# Design review: a minibinder against a cupin barrel protein

The target was the Cupin 2 conserved barrel domain-containing protein from Hyphomicrobiales, or possibly one domain of it.

Target sequence: MTKLRETISVSMTKILSFFTRDRDELMKQPMFTPFKVIDGVFVGGIVMVKDTDWEMHPSGDETLTLLSGRIDIVFLEGGREVTSSLHPSQSCIVPKGVWHRQVVLAESKLIFQTYGTDTQHRKYQPQA

Starting binder, 64 residues: MSKEDLLEKLILALIFVLGKLAYVKEAFKKSGDEKGAKKVEEAMKKVAKAIMSLIKELEKEAKQ

Predicted structure:
Amino acid sequence: MTKLRETISVSMTKILSFFTRDRDELMKQPMFTPFKVIDGVFVGGIVMVKDTDWEMHPSGDETLTLLSGRIDIVFLEGGREVTSSLHPSQSCIVPKGVWHRQVVLAESKLIFQTYGTDTQHRKYQPQA
Amino acid sequence: MSKEDLLEKLILALIFVLGKLAYVKEAFKKSGDEKGAKKVEEAMKKVAKAIMSLIKELEKEAKQ
């Protein structure tokens, strides 16, 4: 007979790993931990320790929920930078097609919910 | 269905609720109803805390 614990879903293992392991163990893995894909939505966690370049999700919105730390999310809207501050227990939506970057003010742990694929990247040039 | 399976389903469901509440919060903000947006944000804080509590429960069940 299959052991119940050994047949527990991959998503459960990843959820437990993300929430119970310390930062050093998490940083030995890819930048994010996908928990599960449900109806085309990637649900996962991410540890952030440094500012990001510009990203854009052409396939759908992304919802970010901050669990710990401090992030400013900077959006490009109409050629202007608009900043939204994110504190623990707060969420924000990164709209489909909107370029954004994250400014990491303190080491942070987030949950993300992101539609699919084809994320685009653009290098941040602070003196442009 | 094991207790662990049910806890996982509950945790994932609450994460999706956070996602939907984020959209509702933005709708209140866009309509100019900042009091409504604040109420949604407070609800989201409670959901986030529940997720953390359920994860501790899941960890406990997985060790048995």

The site combined a target helix carrying M12, I15, L16 and F19 with strands carrying I38, V41, V43, I93 and I111. Among these hydrophobic residues lay polar ones such as S11, D61, S89, S91 and Q113. The binder met this surface with two helices.

All structures and outcomes here were computed by prediction, and none was measured in a lab. Substitutions always refer to the binder, and each mutant was built on, and compared with, the best design so far.

## 1. I15L/A48V

According to the prediction, I15L/A48V made the binder far better at holding the target. In helix 1, L15 kept the contact with target I111 and the backbone hydrogen bond to Q113, while trading packing against Q113 for F35. In helix 2, A48 had only grazed target S89, whereas V48 rested against L67. Binder I51 also reached target F19, though binder L18 and A22 lost some packing.

A closer hydrophobic fit probably explained the gain, but neither substitution was tested alone. Both were carried forward.

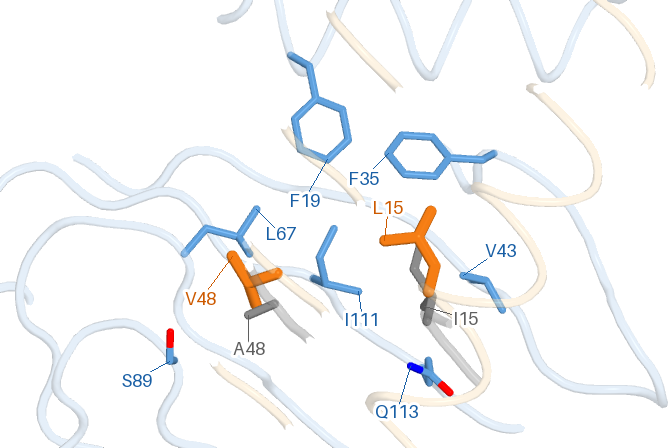
I15L/A48V, with old side chains in gray, new ones in orange and target residues, including F35, L67, I111 and Q113, in blue. Throughout, dashed lines are the polar contacts of just the one model drawn; only those that persist from model to model count as bonds in the text.

## 2. G19N

The computed call for G19N was that binding went down. G19, in helix 1, had lain just within reach of target T63 and Q113. Asparagine hydrogen-bonded to the former and packed against the latter, but binder V48 moved from target L67 to S89, and binder L12 lost target K36. Making room for a side chain may have shifted the binder at a cost the new bond could not repay. Glycine stayed.

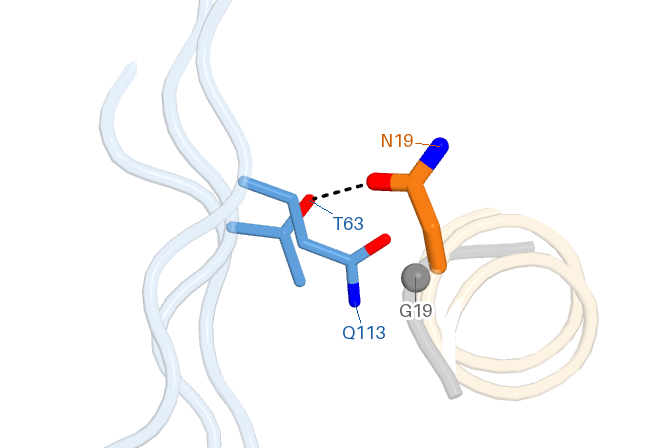
G19N beside target T63 and Q113.

## 3. L12F

The predicted grip of the L12F mutant on the target loosened. L12, in helix 1, had packed against target I15, K36 and I38, and phenylalanine added F35 and V43. However, binder L15 lost target F35, V48 lost target L67, and E8 lost its hydrogen bond to the target M12 backbone. The ring appeared to win its contacts at the expense of other residues, and leucine was retained.

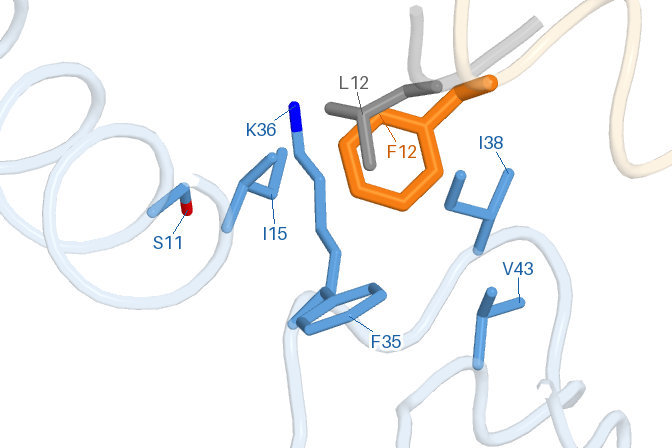
L12F among target I15, F35, K36, I38 and V43.

## 4. E4A/E59K

When it came to E4A/E59K, modelled binding stayed about where it was. Alanine, early in helix 1, still touched target M12 as E4 had. Late in helix 2, E59 had packed against target T20, while lysine only brushed L16 and T20. These outlying charges seemed to matter little in this design, although opposing effects could have cancelled. Neither substitution was kept.

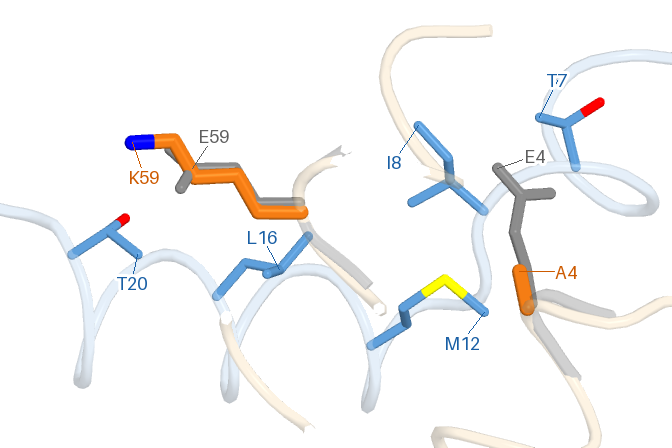
E4A/E59K with target I8, M12, L16 and T20.

## 5. A22M

The prediction had A22M making the binder far worse at holding the target. A22, in helix 1, had made only glancing contact with target T63, S91 and I93. The mutant could not be placed reliably, so its contacts were unknown. Methionine was plausibly too long for the space, and it was dropped.

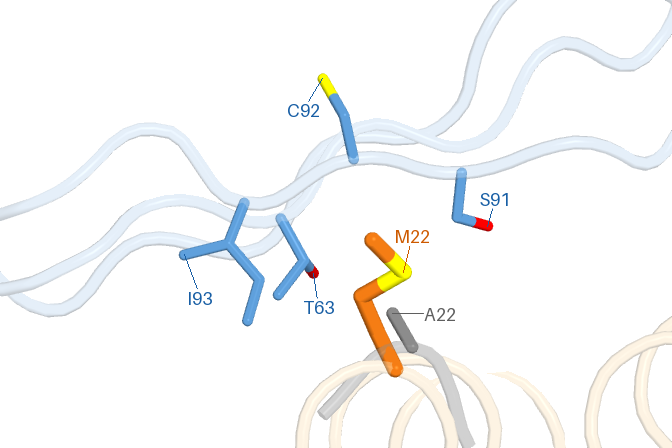
A22M near target T63, S91, C92 and I93.

## 6. G19N/E59K

For G19N/E59K, the call was that predicted binding fell sharply. N19 again replaced glycine's light contacts with a hydrogen bond to target T63 and packing against Q113, and K59 lay against target T20 as glutamate had. Binder E8 lost its bond to target S9, F16 lost target V41, and V48 lost target L67. The contacts did not clearly explain why the pair fared worse than G19N alone. It was discarded.

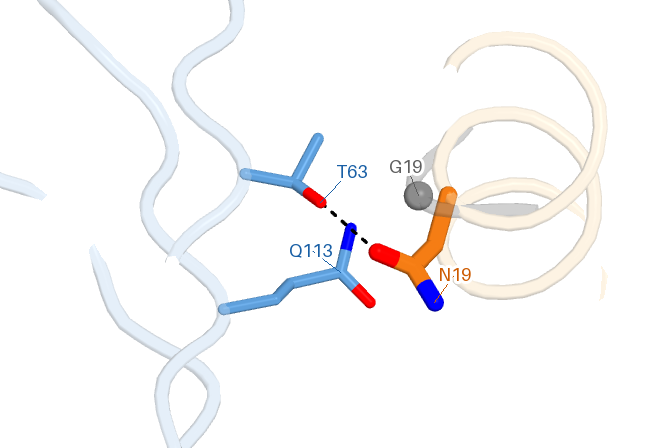
The G19N substitution of this pair, with target T63 and Q113.

## 7. A22V/M52Y

The modelled grip of the A22V/M52Y mutant tightened. Where alanine had scarcely reached the strands, V22 nestled against target T63, S91, C92 and I93. Y52, in helix 2, kept methionine's contact with target F19. New hydrogen bonds joined the binder F16 backbone to target Q113 and binder E59 to target T2.

Compact, branched valine may have filled a hollow too small for methionine, though its share could not be separated from that of Y52. This mutant became the best design so far.

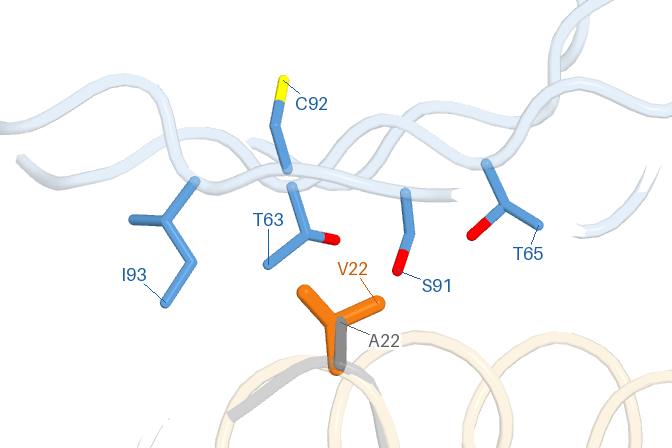
A22V with target T63, T65, S91, C92 and I93.

## 8. K25L/L58I

With K25L/L58I, predicted binding to the target got worse. K25, in helix 1, had hydrogen-bonded to both the side chain and the backbone of target S91. Leucine, whose side chain cannot do this, found no lasting partner. I58, in helix 2, preserved leucine's packing against target M12 and L16, but binder E4 lost its packing against M12 and E8 its bond to that residue's backbone. The missing hydrogen bonds were a likely cause, although I58 could have contributed. Neither substitution was kept.

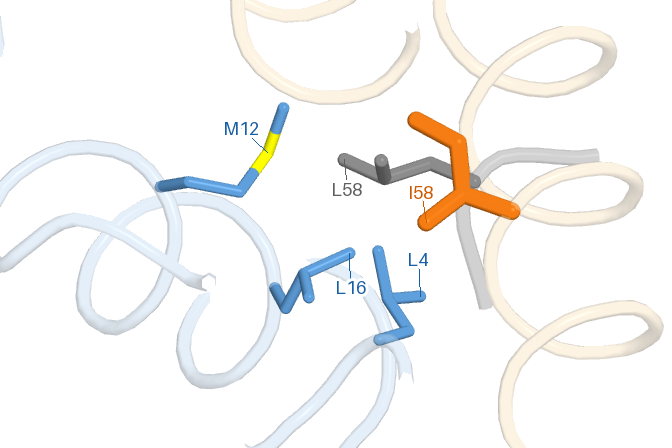
L58I alongside target L4, M12 and L16.

## 9. G19N

According to the prediction, G19N, now made in the design carrying V22, left the binder worse at holding the target. Unlike glycine, asparagine hydrogen-bonded to target T63 and packed against T63 and Q113. Meanwhile, the binder F16 backbone lost its bond to target Q113, and V22 lost target C92. The repeated result suggested that glycine let helix 1 sit close to the strands, and G19 remained.

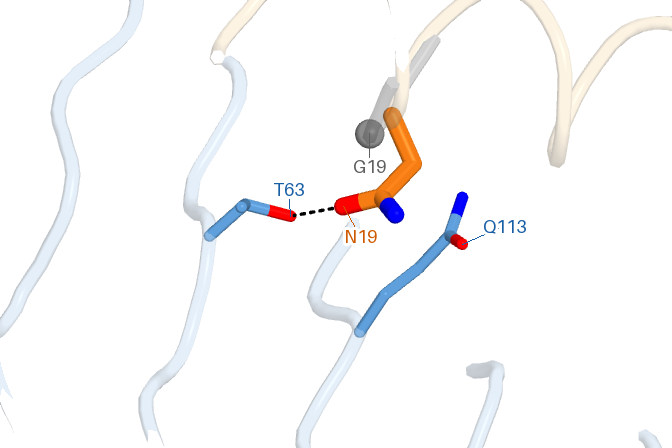
G19N next to target T63 and Q113.

## 10. I55W

The computed call for I55W was that binding dropped steeply. I55, in helix 2, had rested against target F19, while the mutant gave no trustworthy bound arrangement. Tryptophan can pair well with phenylalanine, but here its double ring probably lacked room. Isoleucine stayed.

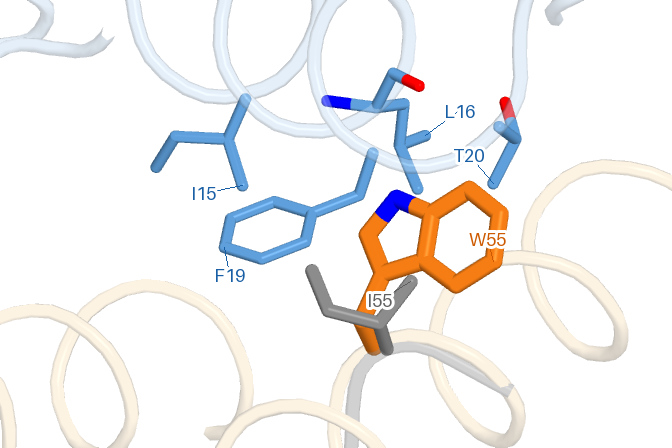
I55W laid onto the earlier design's pose, with target I15, L16, F19 and T20.

## 11. I11F/I55V

The expected grip of the I11F/I55V mutant loosened greatly. I11, in helix 1, had only skimmed target I15. F11 packed against it, but binder L12 lost that same partner. V55 still reached target F19, as isoleucine had. Binder E8 gained a salt bridge to target K36 while losing its bond to the M12 backbone, and binder E4 lost its salt bridge to target R5.

The ring may have displaced the start of helix 1, or the smaller valine may have packed less fully. Both were dropped.

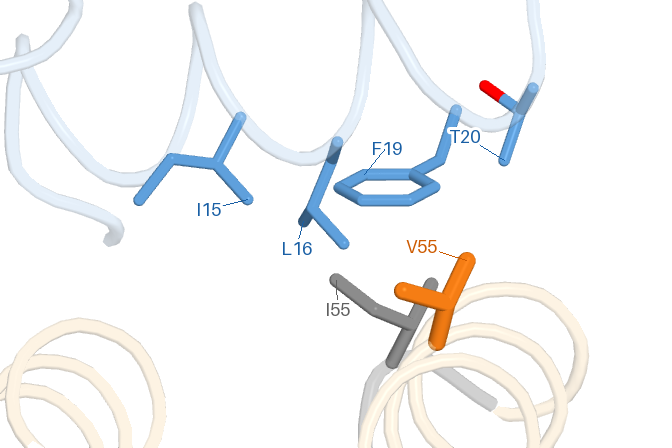
I55V with target I15, L16, F19 and T20.

## 12. E8R

When it came to E8R, modelled binding got far worse. E8, in helix 1, had hydrogen-bonded to target S9, S11 and the M12 backbone. Arginine kept the backbone bond and the packing against M12 but lost both serines. Binder E4 also lost target R5 and M12, and binder L58 lost M12.

A carboxylate suits the hydroxyls and backbone amides near the start of a helix, and a long, positive side chain apparently could not take over that role. E8 was retained.

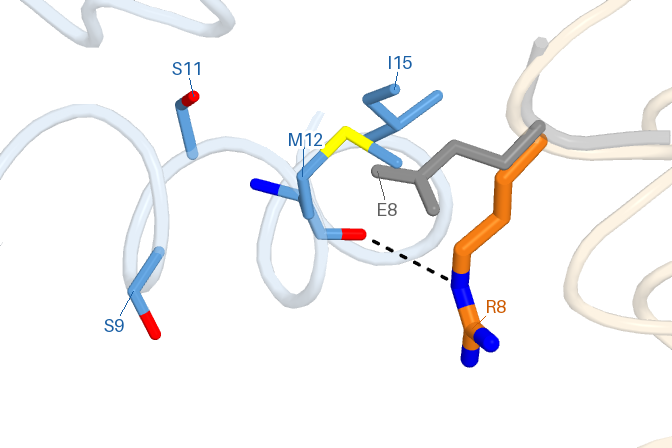
E8R beside target S9, S11, M12 and I15.

## 13. L12Y/K45M

L12Y/K45M was predicted to make the binder far worse at holding the target. Y12 kept leucine's contacts with target I15 and K36, added I38 and hydrogen-bonded to S11. M45, in helix 2, lay against target S89 as lysine had. However, binder E8 lost its bond to the target M12 backbone, and F16 lost target V41 and its backbone bond to Q113. The resemblance to L12F suggested crowding by the ring, without excluding an effect of M45. The pair was discarded.

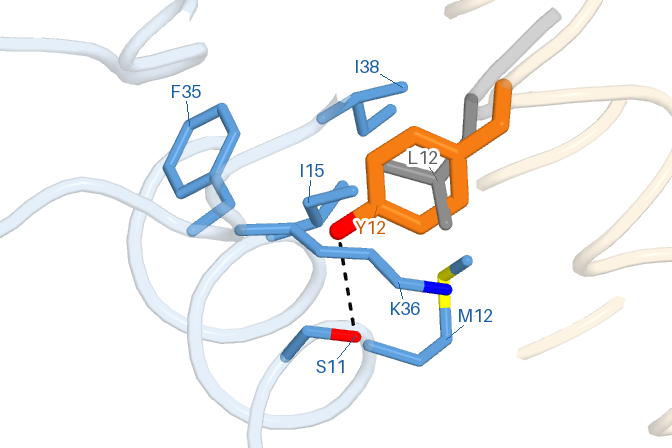
L12Y among target S11, I15, K36 and I38.

## 14. V22Y/K25N

For V22Y/K25N, the call was a large fall in predicted binding. V22 had fitted against target T63, S91, C92 and I93, with K25 bonded to S91, but the mutant's position on the target was too uncertain to interpret. Tyrosine may have overfilled the hollow, as suspected for methionine, and asparagine may have been too short to reach S91. Neither was kept.

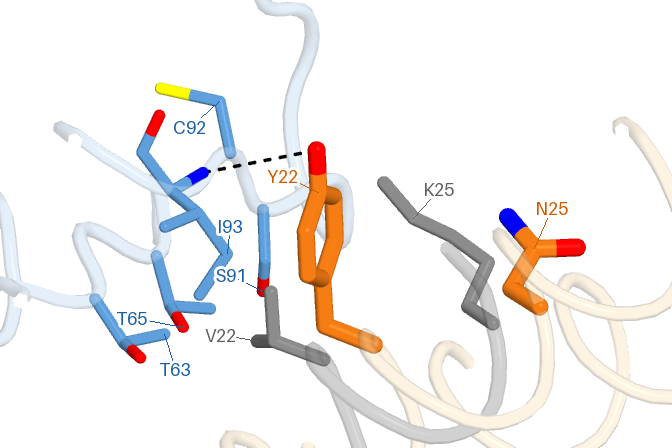
V22Y/K25N near target T63, S91, C92 and I93.

## 15. E41F

The predicted grip of the E41F mutant tightened. E41, in helix 2, had no persistent contact in the best design so far, whereas phenylalanine settled against target S89. Binder L15 gained target V43 and Y23 gained target Y115, although hydrogen bonds to target T2, Q113 and the S91 backbone disappeared. Covering the target's surface with a ring seemed to outweigh those losses. The gain belonged to this single substitution, which was carried forward.

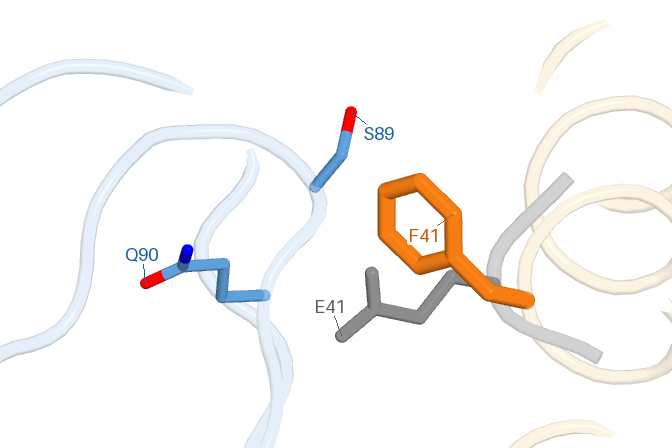
E41F with target S89 and Q90.

## 16. E4Q/K25T

As for E4Q/K25T, computed binding got worse. Neutral Q4 still packed against target M12 but gave up glutamate's salt bridge to R5. The short T25 made no stable contact where lysine had bonded to target S91. Binder L15 and Y23 also lost target V43 and Y115, respectively. Either polar loss could have mattered, though the earlier mutants containing E4A and K25L pointed tentatively to position 25. E4 and K25 stayed.

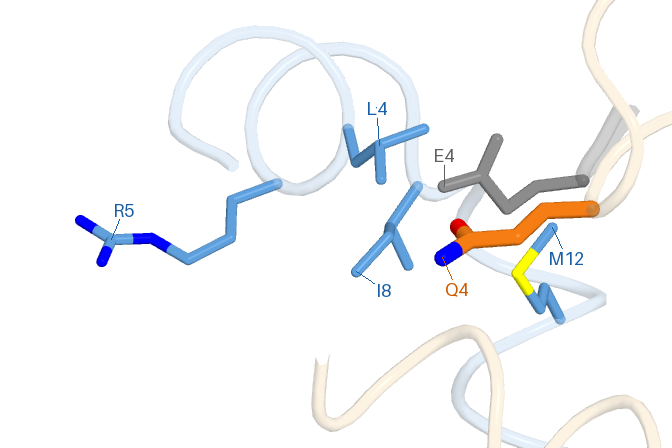
E4Q beside target L4, R5, I8 and M12.

## 17. F16P/K45Q

According to the prediction, F16P/K45Q made the binder far worse at holding the target. F16 had covered target I38 and V41, and K45 had leaned on target S89. No dependable complex emerged for the mutant. Proline removed both an aromatic ring and a backbone amide hydrogen, so it probably distorted helix 1 as well as losing packing. The effect of K45Q was unresolved, and both were dropped.

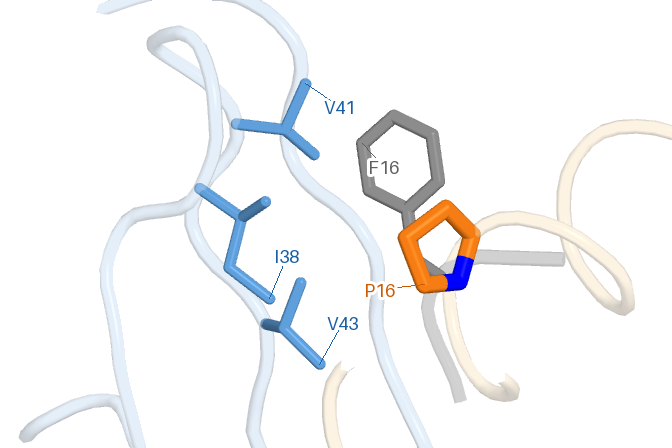
F16P laid onto the earlier design's pose, with target I38, V41 and V43.

## 18. L12F/K25R

The computed call for L12F/K25R was that binding went far down. F12 added target S11, F35 and V43 to leucine's partners I15, K36 and I38. R25 kept lysine's charge but not its hydrogen bond to target S91. Binder E8 lost its bond to the target M12 backbone, as it had with every ring tried at position 12, while F16 lost target V41 and Y23 lost target Y115. Crowding and the missing S91 bond may have added up. Neither substitution was kept.

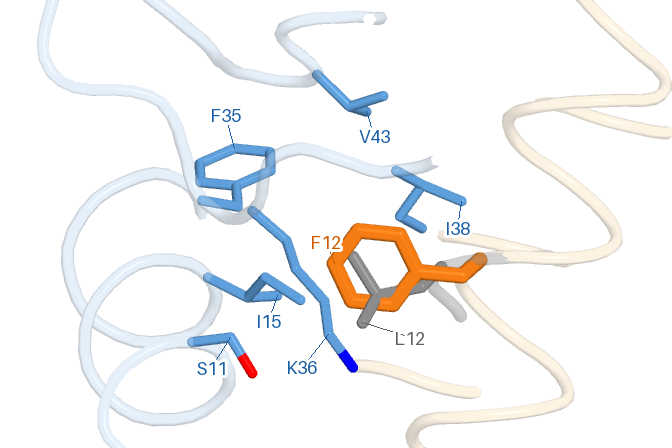
L12F with target S11, I15, F35, K36, I38 and V43.

## The resulting design

The best design overall was mutant 15, which carried I15L/A22V/E41F/A48V/M52Y and was predicted to bind far better than the start, with a confidently modelled interface.

Final sequence: MSKEDLLEKLILALLFVLGKLVYVKEAFKKSGDEKGAKKVFEAMKKVVKAIYSLIKELEKEAKQ

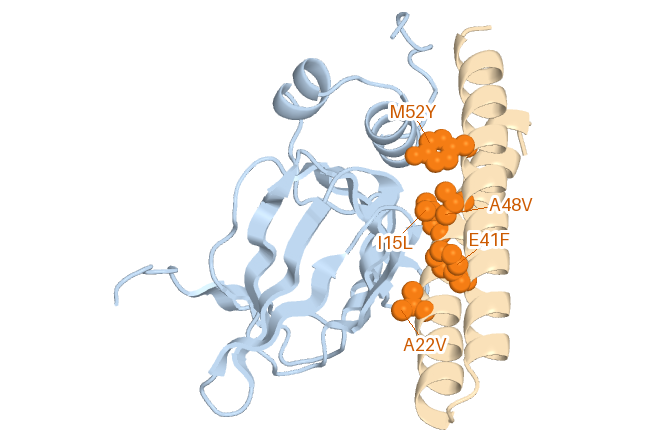
The whole final complex, with the target in pale blue, the binder in pale orange and side chains that differ from the start as orange spheres.

## What this target wanted from a binder

The predictions favored closely fitted hydrophobic side chains. On helix 1, these were L12 against target I15 and I38, L15 against target F35, V43 and I111, F16 against target I38 and V41, and V22 against target T63, S91 and I93. On helix 2, V48 met target L67, F41 covered target S89, and I51, Y52 and I55 gathered around target F19. Among the retained substitutions, only E41F was tested alone.

Around that core, they favored polar groups with the charge and reach to meet a specific partner. The clearest was glutamate at binder position 8, facing target S9, S11 and the M12 backbone. Lysine at 25, bonded to target S91, had support only from paired substitutions, and the evidence for glutamate at 4, opposite target R5, was mixed.

The predictions disfavored asparagine in place of binder G19, arginine at 8, aromatic rings at 12, long or bulky residues at 22 and tryptophan at 55, as well as the pairs containing phenylalanine at 11 or proline at 16. Several larger side chains gained local contacts while predicted binding fell, so added bulk appeared to help only where there was room for it.